# Shaping a nanobody interface against a YdhG-like protein

The starting design is a 120-residue nanobody (VHH) that rests all three of its CDR loops against a YdhG-like domain-containing protein. Every structure and every gain or loss in binding described here comes from computation, and none has been checked by experiment.

Target sequence: MHVFEEYISKIGNPELKQRTQDILQWVEDTFPQLEPRIAWNQPMFTDHGTFIIGFSVAKHHISVAPEAKGINQFSADIVQAGYDHGKNLFRMKESLPVDYPLLKKIIEFNIEDKADCSTFWRK

Starting nanobody: QVQLVESGGGMVQPGGSLRLSCAASGFPFRYYHMSWVRRAPGKGPEWVSVIYAFSGRTSYADSVEGRFTISRDNAKNTLYLQMNSLKPEDTALYYCARGPGPTRLDGLYWGQGTQVTVSS

Computed backbone of the complex, before any changes:
């Protein structure tokens, strides 16, 4: 959590601040192989230098960025959880619970699918 | 502290079989892709096989496909390599490796190795 302290401190909405801290800590605890980092002023996790998942906090939601392939692979699950999504991210509104089983599936998929990826993004 | 300890190497005749084991400790084994890598005398490292953490999917180098089988037991923190139909060119020091995937040898954490010698 050390690398995320400054980002979290700037979150104005106290419920999203706590929720963001809880999510980032959960990722670190559940996937200790992932490297936490800040890039483009956003918290994210990488594995062997490749992007796995990122988060950003808006006024009333947390956006989750698993790359387009992650969205496409789990679009039905994302909709079932009540989240809307675009091409590259989905949004967890503060009025909805965080779906940790879905986050786990997405992260596991990206870790395996990108095991041989030598670039930051998928090509 | 991460430890990978290979065992099961030895001398066999061509066409023989060996089963390698790797005892892992000091990290949450079930979350990591695991590989076997080998180093023949006078040569650089060659990736042999990988087993992926979550799906259990496996992949093999062309030179061993159909002859070698990688497996894991997450309850025992142990990685295995069943080697059948061994050839003299399989002679090498075999390493258990923790890491991202088959083409990323520079990202692997390595054990000490176990020697496999295939000769008549």
């Amino acid at each position: 959590m050390h690398v995320f302290e400054e980002y979290i401190s700037k979150i104005g909405n106290p419920e999203l601040k706590q929720r963001t801290q809880d999510i980032l800590q959960w990722v670190e605890d559940t996937f200790p192989q992932l490297e936490p980092r800040i890039a483009w002023n956003q918290p994210m996790f990488t594995d062997h230098g490749t992007f796995i998942i990122g988060f950003s906090v808006a006024k009333h939601h947390i956006s989750v960025a698993p790359e387009a392939k992650g969205i496409n692979q789990f679009s039905a699950d994302i909709v079932q959880a009540g989240y809307d999504h675009g091409k590259n991210l989905f949004r967890m509104k503060e009025s909805l619970p965080v779906d940790y089983p879905l986050l786990k599936k997405i992260i596991e998929f990206n870790i395996e699918d990108k095991a041989d990826c030598s670039t930051f993004w998928r090509k | 502290q991460v430890q990978l300890v290979e065992s099961g190497g030895g001398m066999v005749q061509p066409g023989g079989s060996l089963r390698l084991s790797c005892a892992a400790s000091g990290f949450p084994f079930r979350y990591y892709h695991m590989s076997w890598v080998r180093r023949a005398p006078g040569k650089g490292p060659e990736w042999v096989s990988v087993i992926y953490a979550f799906s259990g999917r496996t992949s093999y180098a062309d030179s061993v496909e159909g002859r070698f089988t990688i497996s894991r037991d997450n309850a025992k923190n142990t990685l295995y390599l069943q080697m059948n139909s061994l050839k003299p060119e399989d002679t090498a020091l075999y390493y258990c490796a923790r890491g991202p995937g088959p083409t990323r040898l520079d990202g692997l954490y390595w054990g000490q190795g176990t020697q496999v010698t295939v000769s008549s």

Residues are numbered sequentially along each chain, not by an antibody scheme. In CDR1, the binder's Y31 and Y32 lie against target T30 and Q33, while H33 touches target E112. CDR2 gathers around that same helical glutamate: Y52 rests on it, S55 hydrogen-bonds to it and R57 forms a salt bridge with it. Nearby, binder F54 nestles against target F31, E108 and I111. CDR3 meets the target's loops at H48, D116, C117 and S118.

Each round mutates the parent, meaning the best design so far. All mutations are in the nanobody.

## CDR2 on the helix, CDR3 on the loops

Round 1 tries Y52G, which is expected to weaken the complex. The parent's tyrosine lies against target E112 and A115, and glycine leaves no side chain to cover them. The mutant cannot be placed on the target with confidence, so lost packing is a plausible cause but only an inference. The starting design remains the parent.

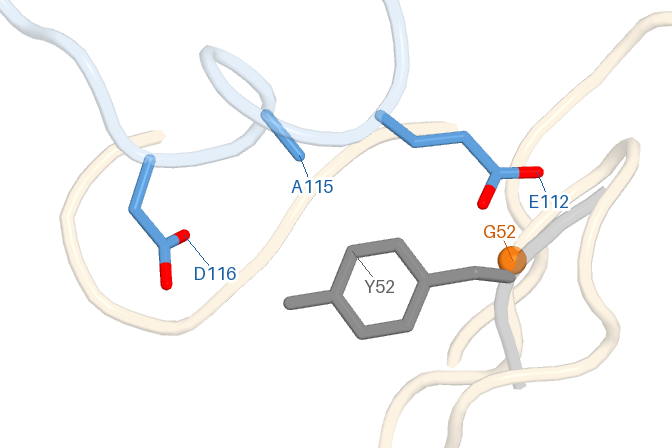
Y52G near target E112, A115 and D116, with the old side chain in gray, the new residue in orange and target residues in blue. In every panel, a dashed line is a polar contact in that particular model; some don't hold up in repeat predictions, and the text doesn't count them.

For G101L in round 2, the predicted verdict is unfavorable. Binder G101 only grazes target A115 and D116, and the leucine version has no reliable binding pose. A bulky side chain may not fit here, or CDR3 may need a backbone shape that glycine adopts more easily. The glycine stays.

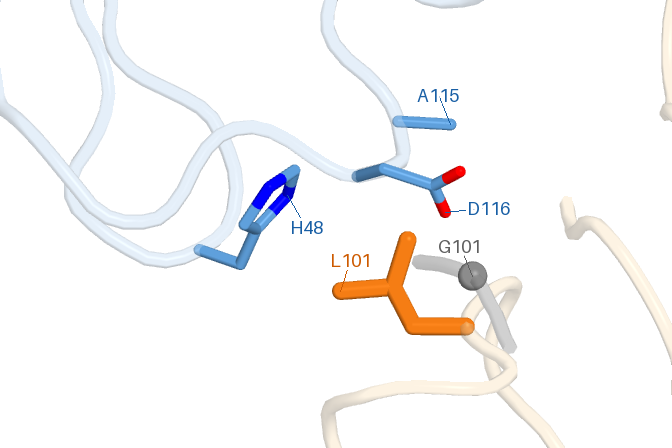
G101L beside target H48, A115 and D116.

On the prediction for round 3, Y52N would make binding weaker. Asparagine can form hydrogen bonds, but it lacks the broad ring that tyrosine lays on target E112 and A115. No dependable model shows what it does instead, and the parent is kept.

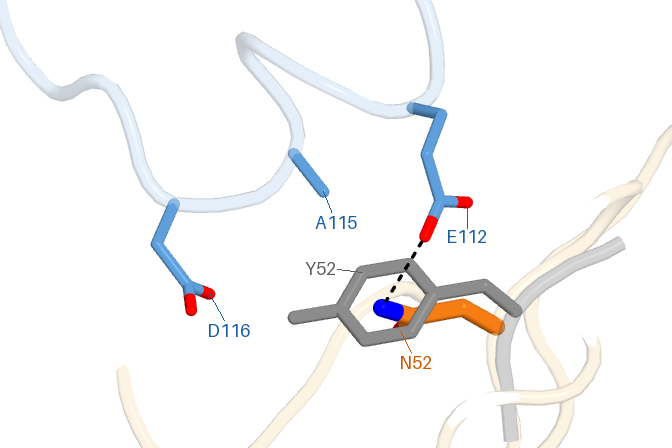
Y52N beside target E112, A115 and D116.

With H33V, S55H and P100L introduced in round 4, predicted affinity falls. In the parent, binder H33 and S55 engage target E112 through packing and hydrogen bonds respectively, and binder P100 leans on target H48. All three CDRs change at once and the resulting pose is uncertain, so no single mutation can be blamed. None is carried forward.

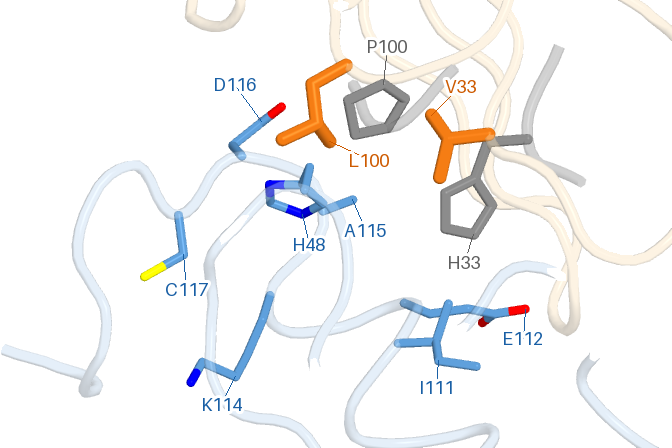
P100L and H33V with target H48, I111, E112 and the stretch from K114 to C117.

Round 5 brings R104V, which is expected to loosen the complex. Binder R104 hydrogen-bonds to the backbone of target C117 and lies along S118. Valine is short and its side chain cannot donate a hydrogen bond, which may explain the loss, although the mutant's own contacts are unresolved. Arginine is retained.

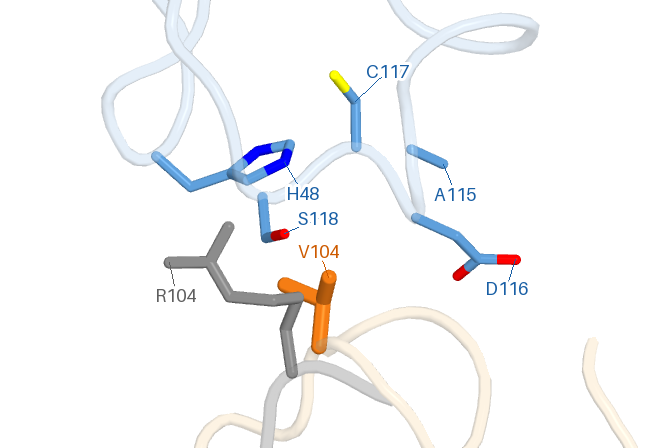
R104V with target H48, A115, D116, C117 and S118.

Looking at P100A in round 6, the computed verdict is strongly favorable. Alanine gives up the proline's contact with target H48 and only brushes A115, but its neighbors adjust. Binder R104 now rests on target H48 and shifts its hydrogen bond from the backbone of C117 to that of A115, while binder T103 gains packing against target D116.

Replacing the rigid proline ring with a small side chain probably lets CDR3 settle more closely. A mutation can therefore help through the contacts it permits elsewhere. This design becomes the parent.

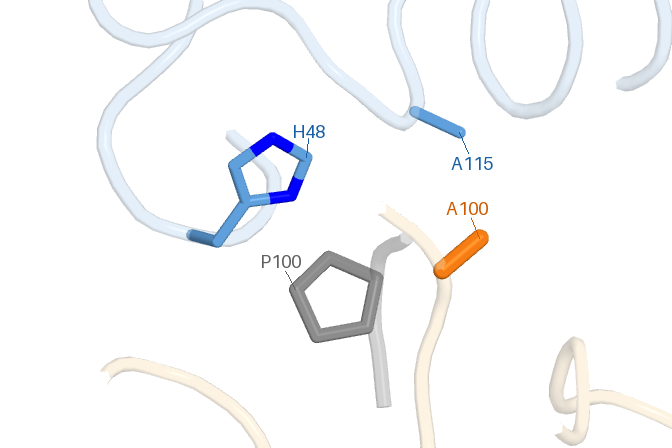
P100A beside target H48 and A115.

## Around target E112

In round 7, the prediction is that Y52T would make binding weaker. Threonine trades the tyrosine's packing on target E112 for a hydrogen bond to it. Binder F54 also gains contact with E112, and binder H33 with target A115. Across the interface, however, binder R104 loses its hold on target H48, A115 and D116. That cost may outweigh the local gains, and the parent keeps Y52.

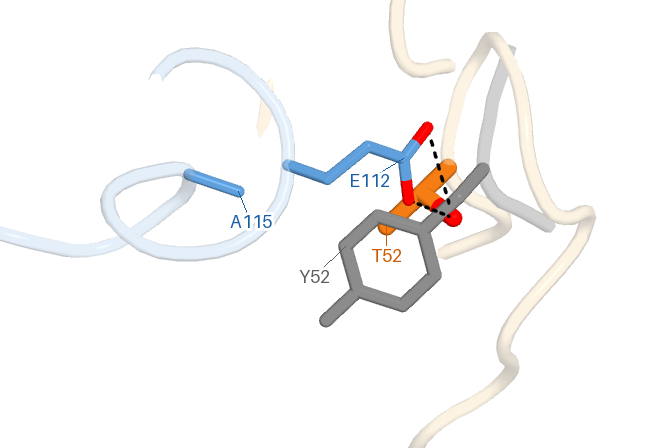
Y52T beside target E112 and A115.

With A53V introduced in round 8, modelled affinity rises. Alanine has no consistent contact with the target, whereas valine just reaches target I111 and E112. Binder H33 and Y52 gain packing on target A115, and binder Y31 on target Q33, although binder R57 loses its salt bridge to E112. The extra bulk may help seat the neighboring residues, and the salt bridge appears dispensable. A53V joins P100A in the parent.

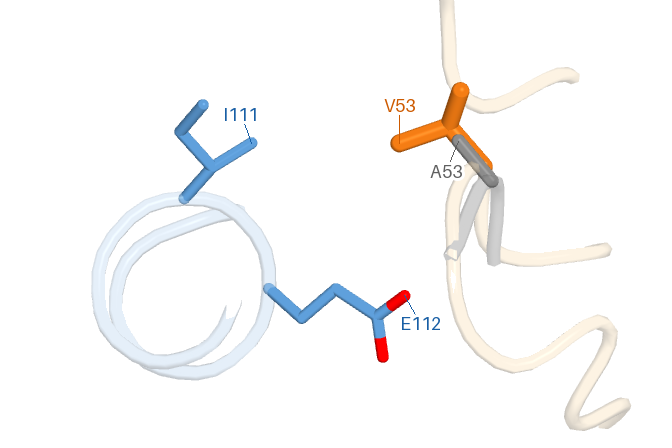
A53V beside target I111 and E112.

Round 9 combines Y52T, F54Y and S55Y, which together are expected to strengthen the complex greatly. Binder T52 loses the tyrosine's contact with target A115 but both touches and hydrogen-bonds to E112. Y54 keeps the phenylalanine's contacts with target F31, E108, I111 and E112 and, now carrying a hydroxyl, adds a hydrogen bond to target Q33. Y55 exchanges the serine's side-chain hydrogen bond to E112 for packing, while keeping the backbone bond.

Elsewhere, binder V53 gains a backbone hydrogen bond to target E112, so the whole run from 52 to 55 now bonds to this glutamate. In CDR3, A100 settles onto target A115, while P102 and T103 lose packing on target D116 and R104 loses its bond to A115.

Y52T was unfavorable alone on an earlier parent. It may suit these new neighbors, or they may simply outweigh its cost. The credit belongs to the set, and all three enter the parent.

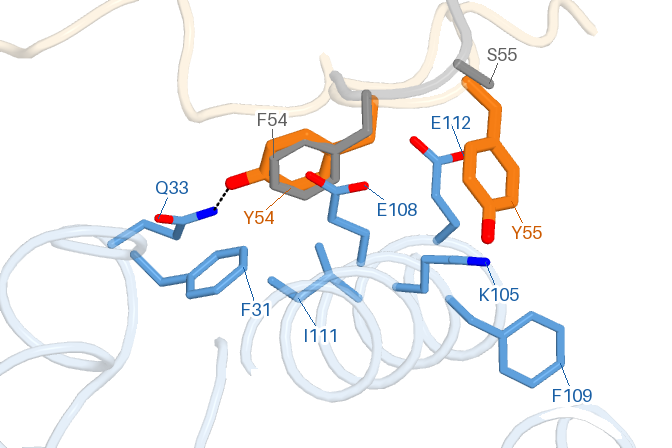
F54Y and S55Y with target residues including F31, Q33, E108, I111 and E112.

For Y54I in round 10, the predicted verdict is unfavorable. Isoleucine still lies against target E108, I111 and E112 and keeps the backbone hydrogen bond, but it loses target F31 and the bond to Q33. Hydrophobic character alone seems insufficient without the reach of a ring. Y54 stays.

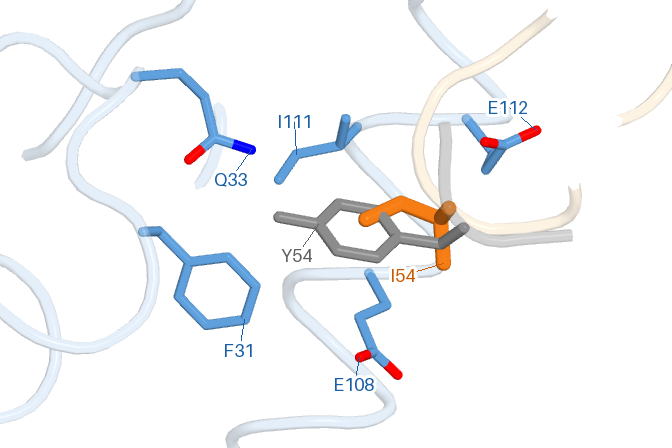
Y54I among target F31, Q33, E108, I111 and E112.

## Across the three CDRs

On the prediction for round 11, V53T, G101P and R104G would make binding far weaker. T53 preserves the backbone bond to target E112, and P101 only skims target A115 and D116. G104 loses all of the arginine's contacts with target H48, D116, C117 and S118. Binder T103 also gives up its hydrogen bonds to D116 and touches H48 instead. The loosened CDR3 is the likeliest cause, though the mutations cannot be separated. The parent is unchanged.

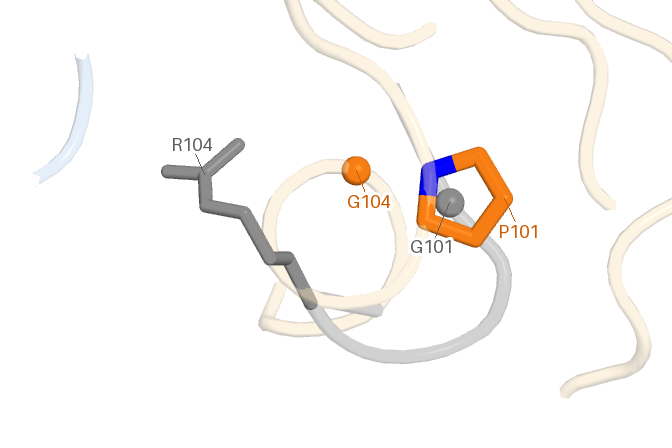
R104G and G101P, with the old binder laid onto the new pose and no target residue close enough to draw.

With Y31F, H33P and P102Y introduced in round 12, computed affinity drops sharply. In the parent, binder Y31 rests on target P32 and Q33, binder H33 touches target I111 and A115 and bonds to the I111 backbone, and binder P102 grazes target D116. The mutant yields no trustworthy pose. Proline cannot supply the histidine's hydrogen bond and may distort CDR1, but either of the other changes could contribute. The set is dropped.

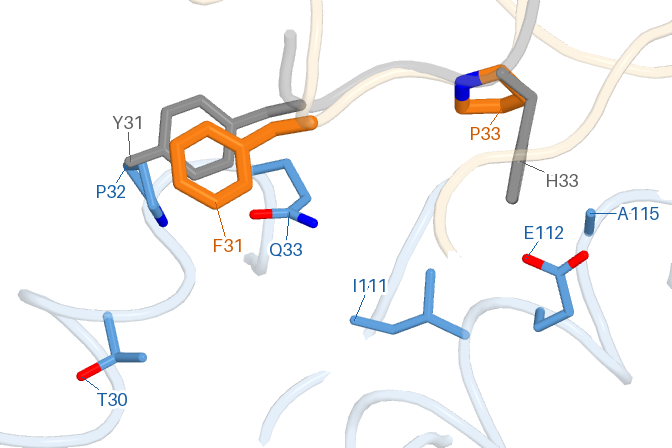
Y31F and H33P with target T30, P32, Q33, I111, E112 and A115.

Round 13 tests Y54N, P102A and R104P, which are expected to weaken the complex severely. Binder P102 makes little contact, but Y54 spans from target F31 to E112, and R104 covers target H48 and D116 through S118. Shortening both large side chains plausibly undermines two regions at once, although no reliable pose is available to show it. The parent stands.

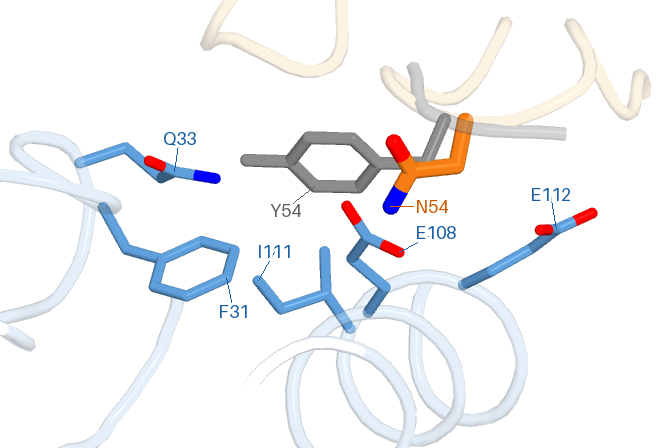
Y54N among target F31, Q33, E108, I111 and E112.

Looking at Y55S, A100P and P102R in round 14, the modelled verdict is strongly unfavorable. S55 regains its side-chain bond to target E112 at the expense of packing, and P100 touches target H48 as well as A115. R102 lies against target D116, with which binder R57 now forms a salt bridge.

Against these gains, binder T52 stops packing on E112 and binder T103 loses its hydrogen bonds to D116. New contacts, even charged ones, apparently need not repay those they displace. These mutations are discarded.

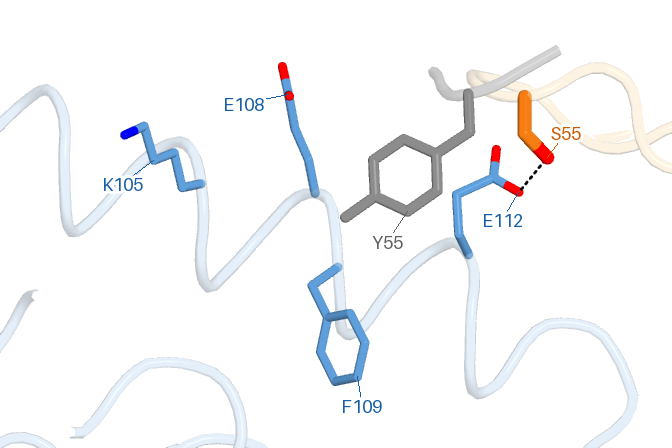
Y55S beside target K105, E108, F109 and E112.

In round 15, the prediction is that Y32V, Y55V and R104H would make binding much weaker. The valines remove rings that rest on target Q33 and E112, and histidine has less reach than arginine along the target's loops. Reduced coverage is a reasonable guess, but the mutant's placement is too uncertain to confirm it. The parent is kept.

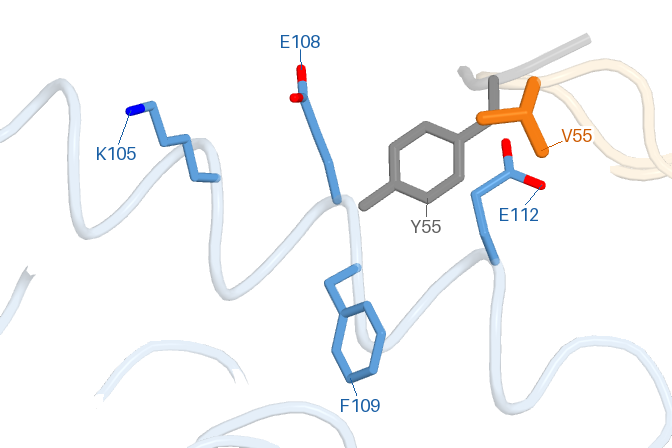
Y55V beside target K105, E108, F109 and E112.

## Contacts at target Q33 and D116

With Y54H introduced in round 16, predicted affinity falls. Histidine reproduces the tyrosine's packing on target F31, E108, I111 and E112, along with its hydrogen bonds to Q33 and E112. The contacts therefore do not explain the result, though a smaller, more polar ring may fill the site less well. Tyrosine is retained.

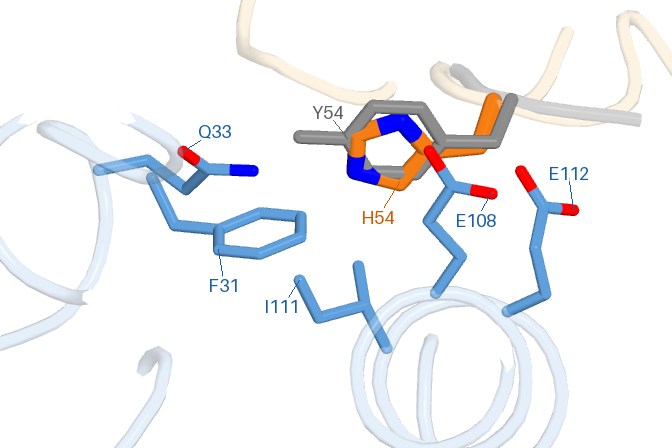
Y54H among target F31, Q33, E108, I111 and E112.

Round 17 tries T103P, which is expected to weaken the complex. Binder T103 holds target D116 through backbone and side-chain hydrogen bonds, whereas proline makes no lasting contact. Proline has neither a backbone NH nor a hydroxyl to offer an aspartate, so this single change supports the value of those bonds. T103 stays.

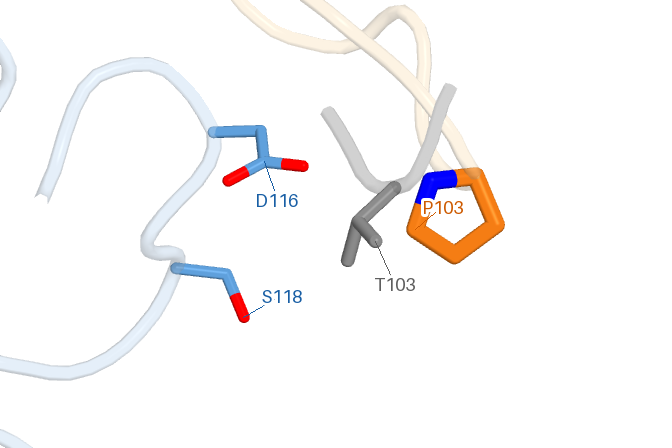
T103P beside target D116 and S118.

For Y31W, T52I and R104H in round 18, the computed verdict is strongly unfavorable. Tryptophan enlarges the ring that sits on target P32 and Q33, isoleucine removes the hydroxyl facing target E112, and histidine replaces the arginine lying across target H48 and D116 through S118. Any of these could hurt, and without a credible pose their effects remain unresolved. None is adopted.

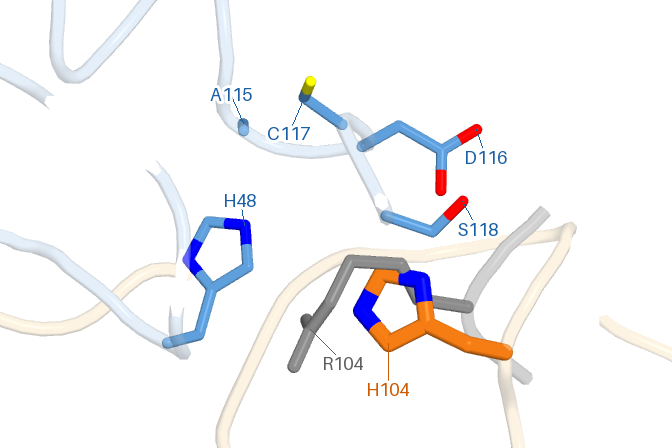
R104H with target H48, A115, D116, C117 and S118.

## The whole interface

The best design is the one from round 9, carrying Y52T, A53V, F54Y, S55Y and P100A. Its interface is modelled with confidence, and it is predicted to bind far better than the starting nanobody.

Final nanobody: QVQLVESGGGMVQPGGSLRLSCAASGFPFRYYHMSWVRRAPGKGPEWVSVITVYYGRTSYADSVEGRFTISRDNAKNTLYLQMNSLKPEDTALYYCARGAGPTRLDGLYWGQGTQVTVSS

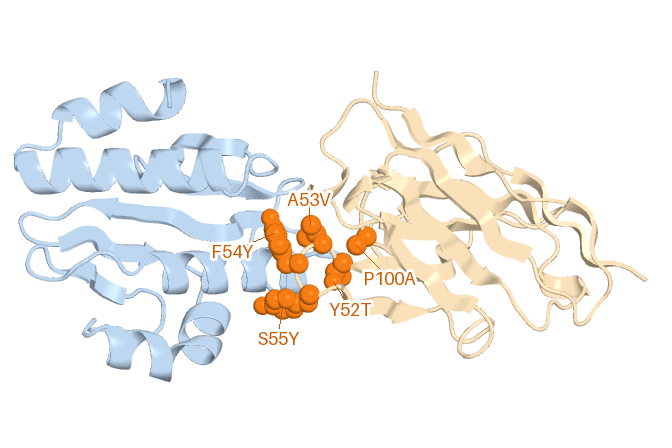
The final complex, with the target in pale blue, the binder in pale orange and the side chains that differ from the start as orange spheres.

The predictions favor a binder that holds two acidic target residues, E112 and D116, with hydrogen bonds and close packing. The best design has no salt bridge to either. Around E112, the favored CDR2 has valine at 53 and tyrosine at 54, whose ring reaches target F31 and I111 while its hydroxyl can bond to Q33. Isoleucine and histidine both do less well at 54. Threonine at 52 and tyrosine at 55 are supported only as part of this combination, since glycine, asparagine and threonine each fare worse as lone replacements for Y52.

In CDR3, the predictions favor a small alanine at 100, glycine at 101, a hydrogen-bonding threonine at 103 and a long arginine at 104 to cover target H48 and D116 through S118. In CDR1, the best design keeps Y31 and Y32 against target Q33 and H33 against target I111, though these positions were changed only in combinations. The changes to avoid are proline at 100 or 103, leucine at 101, and shorter side chains at 54 or 104.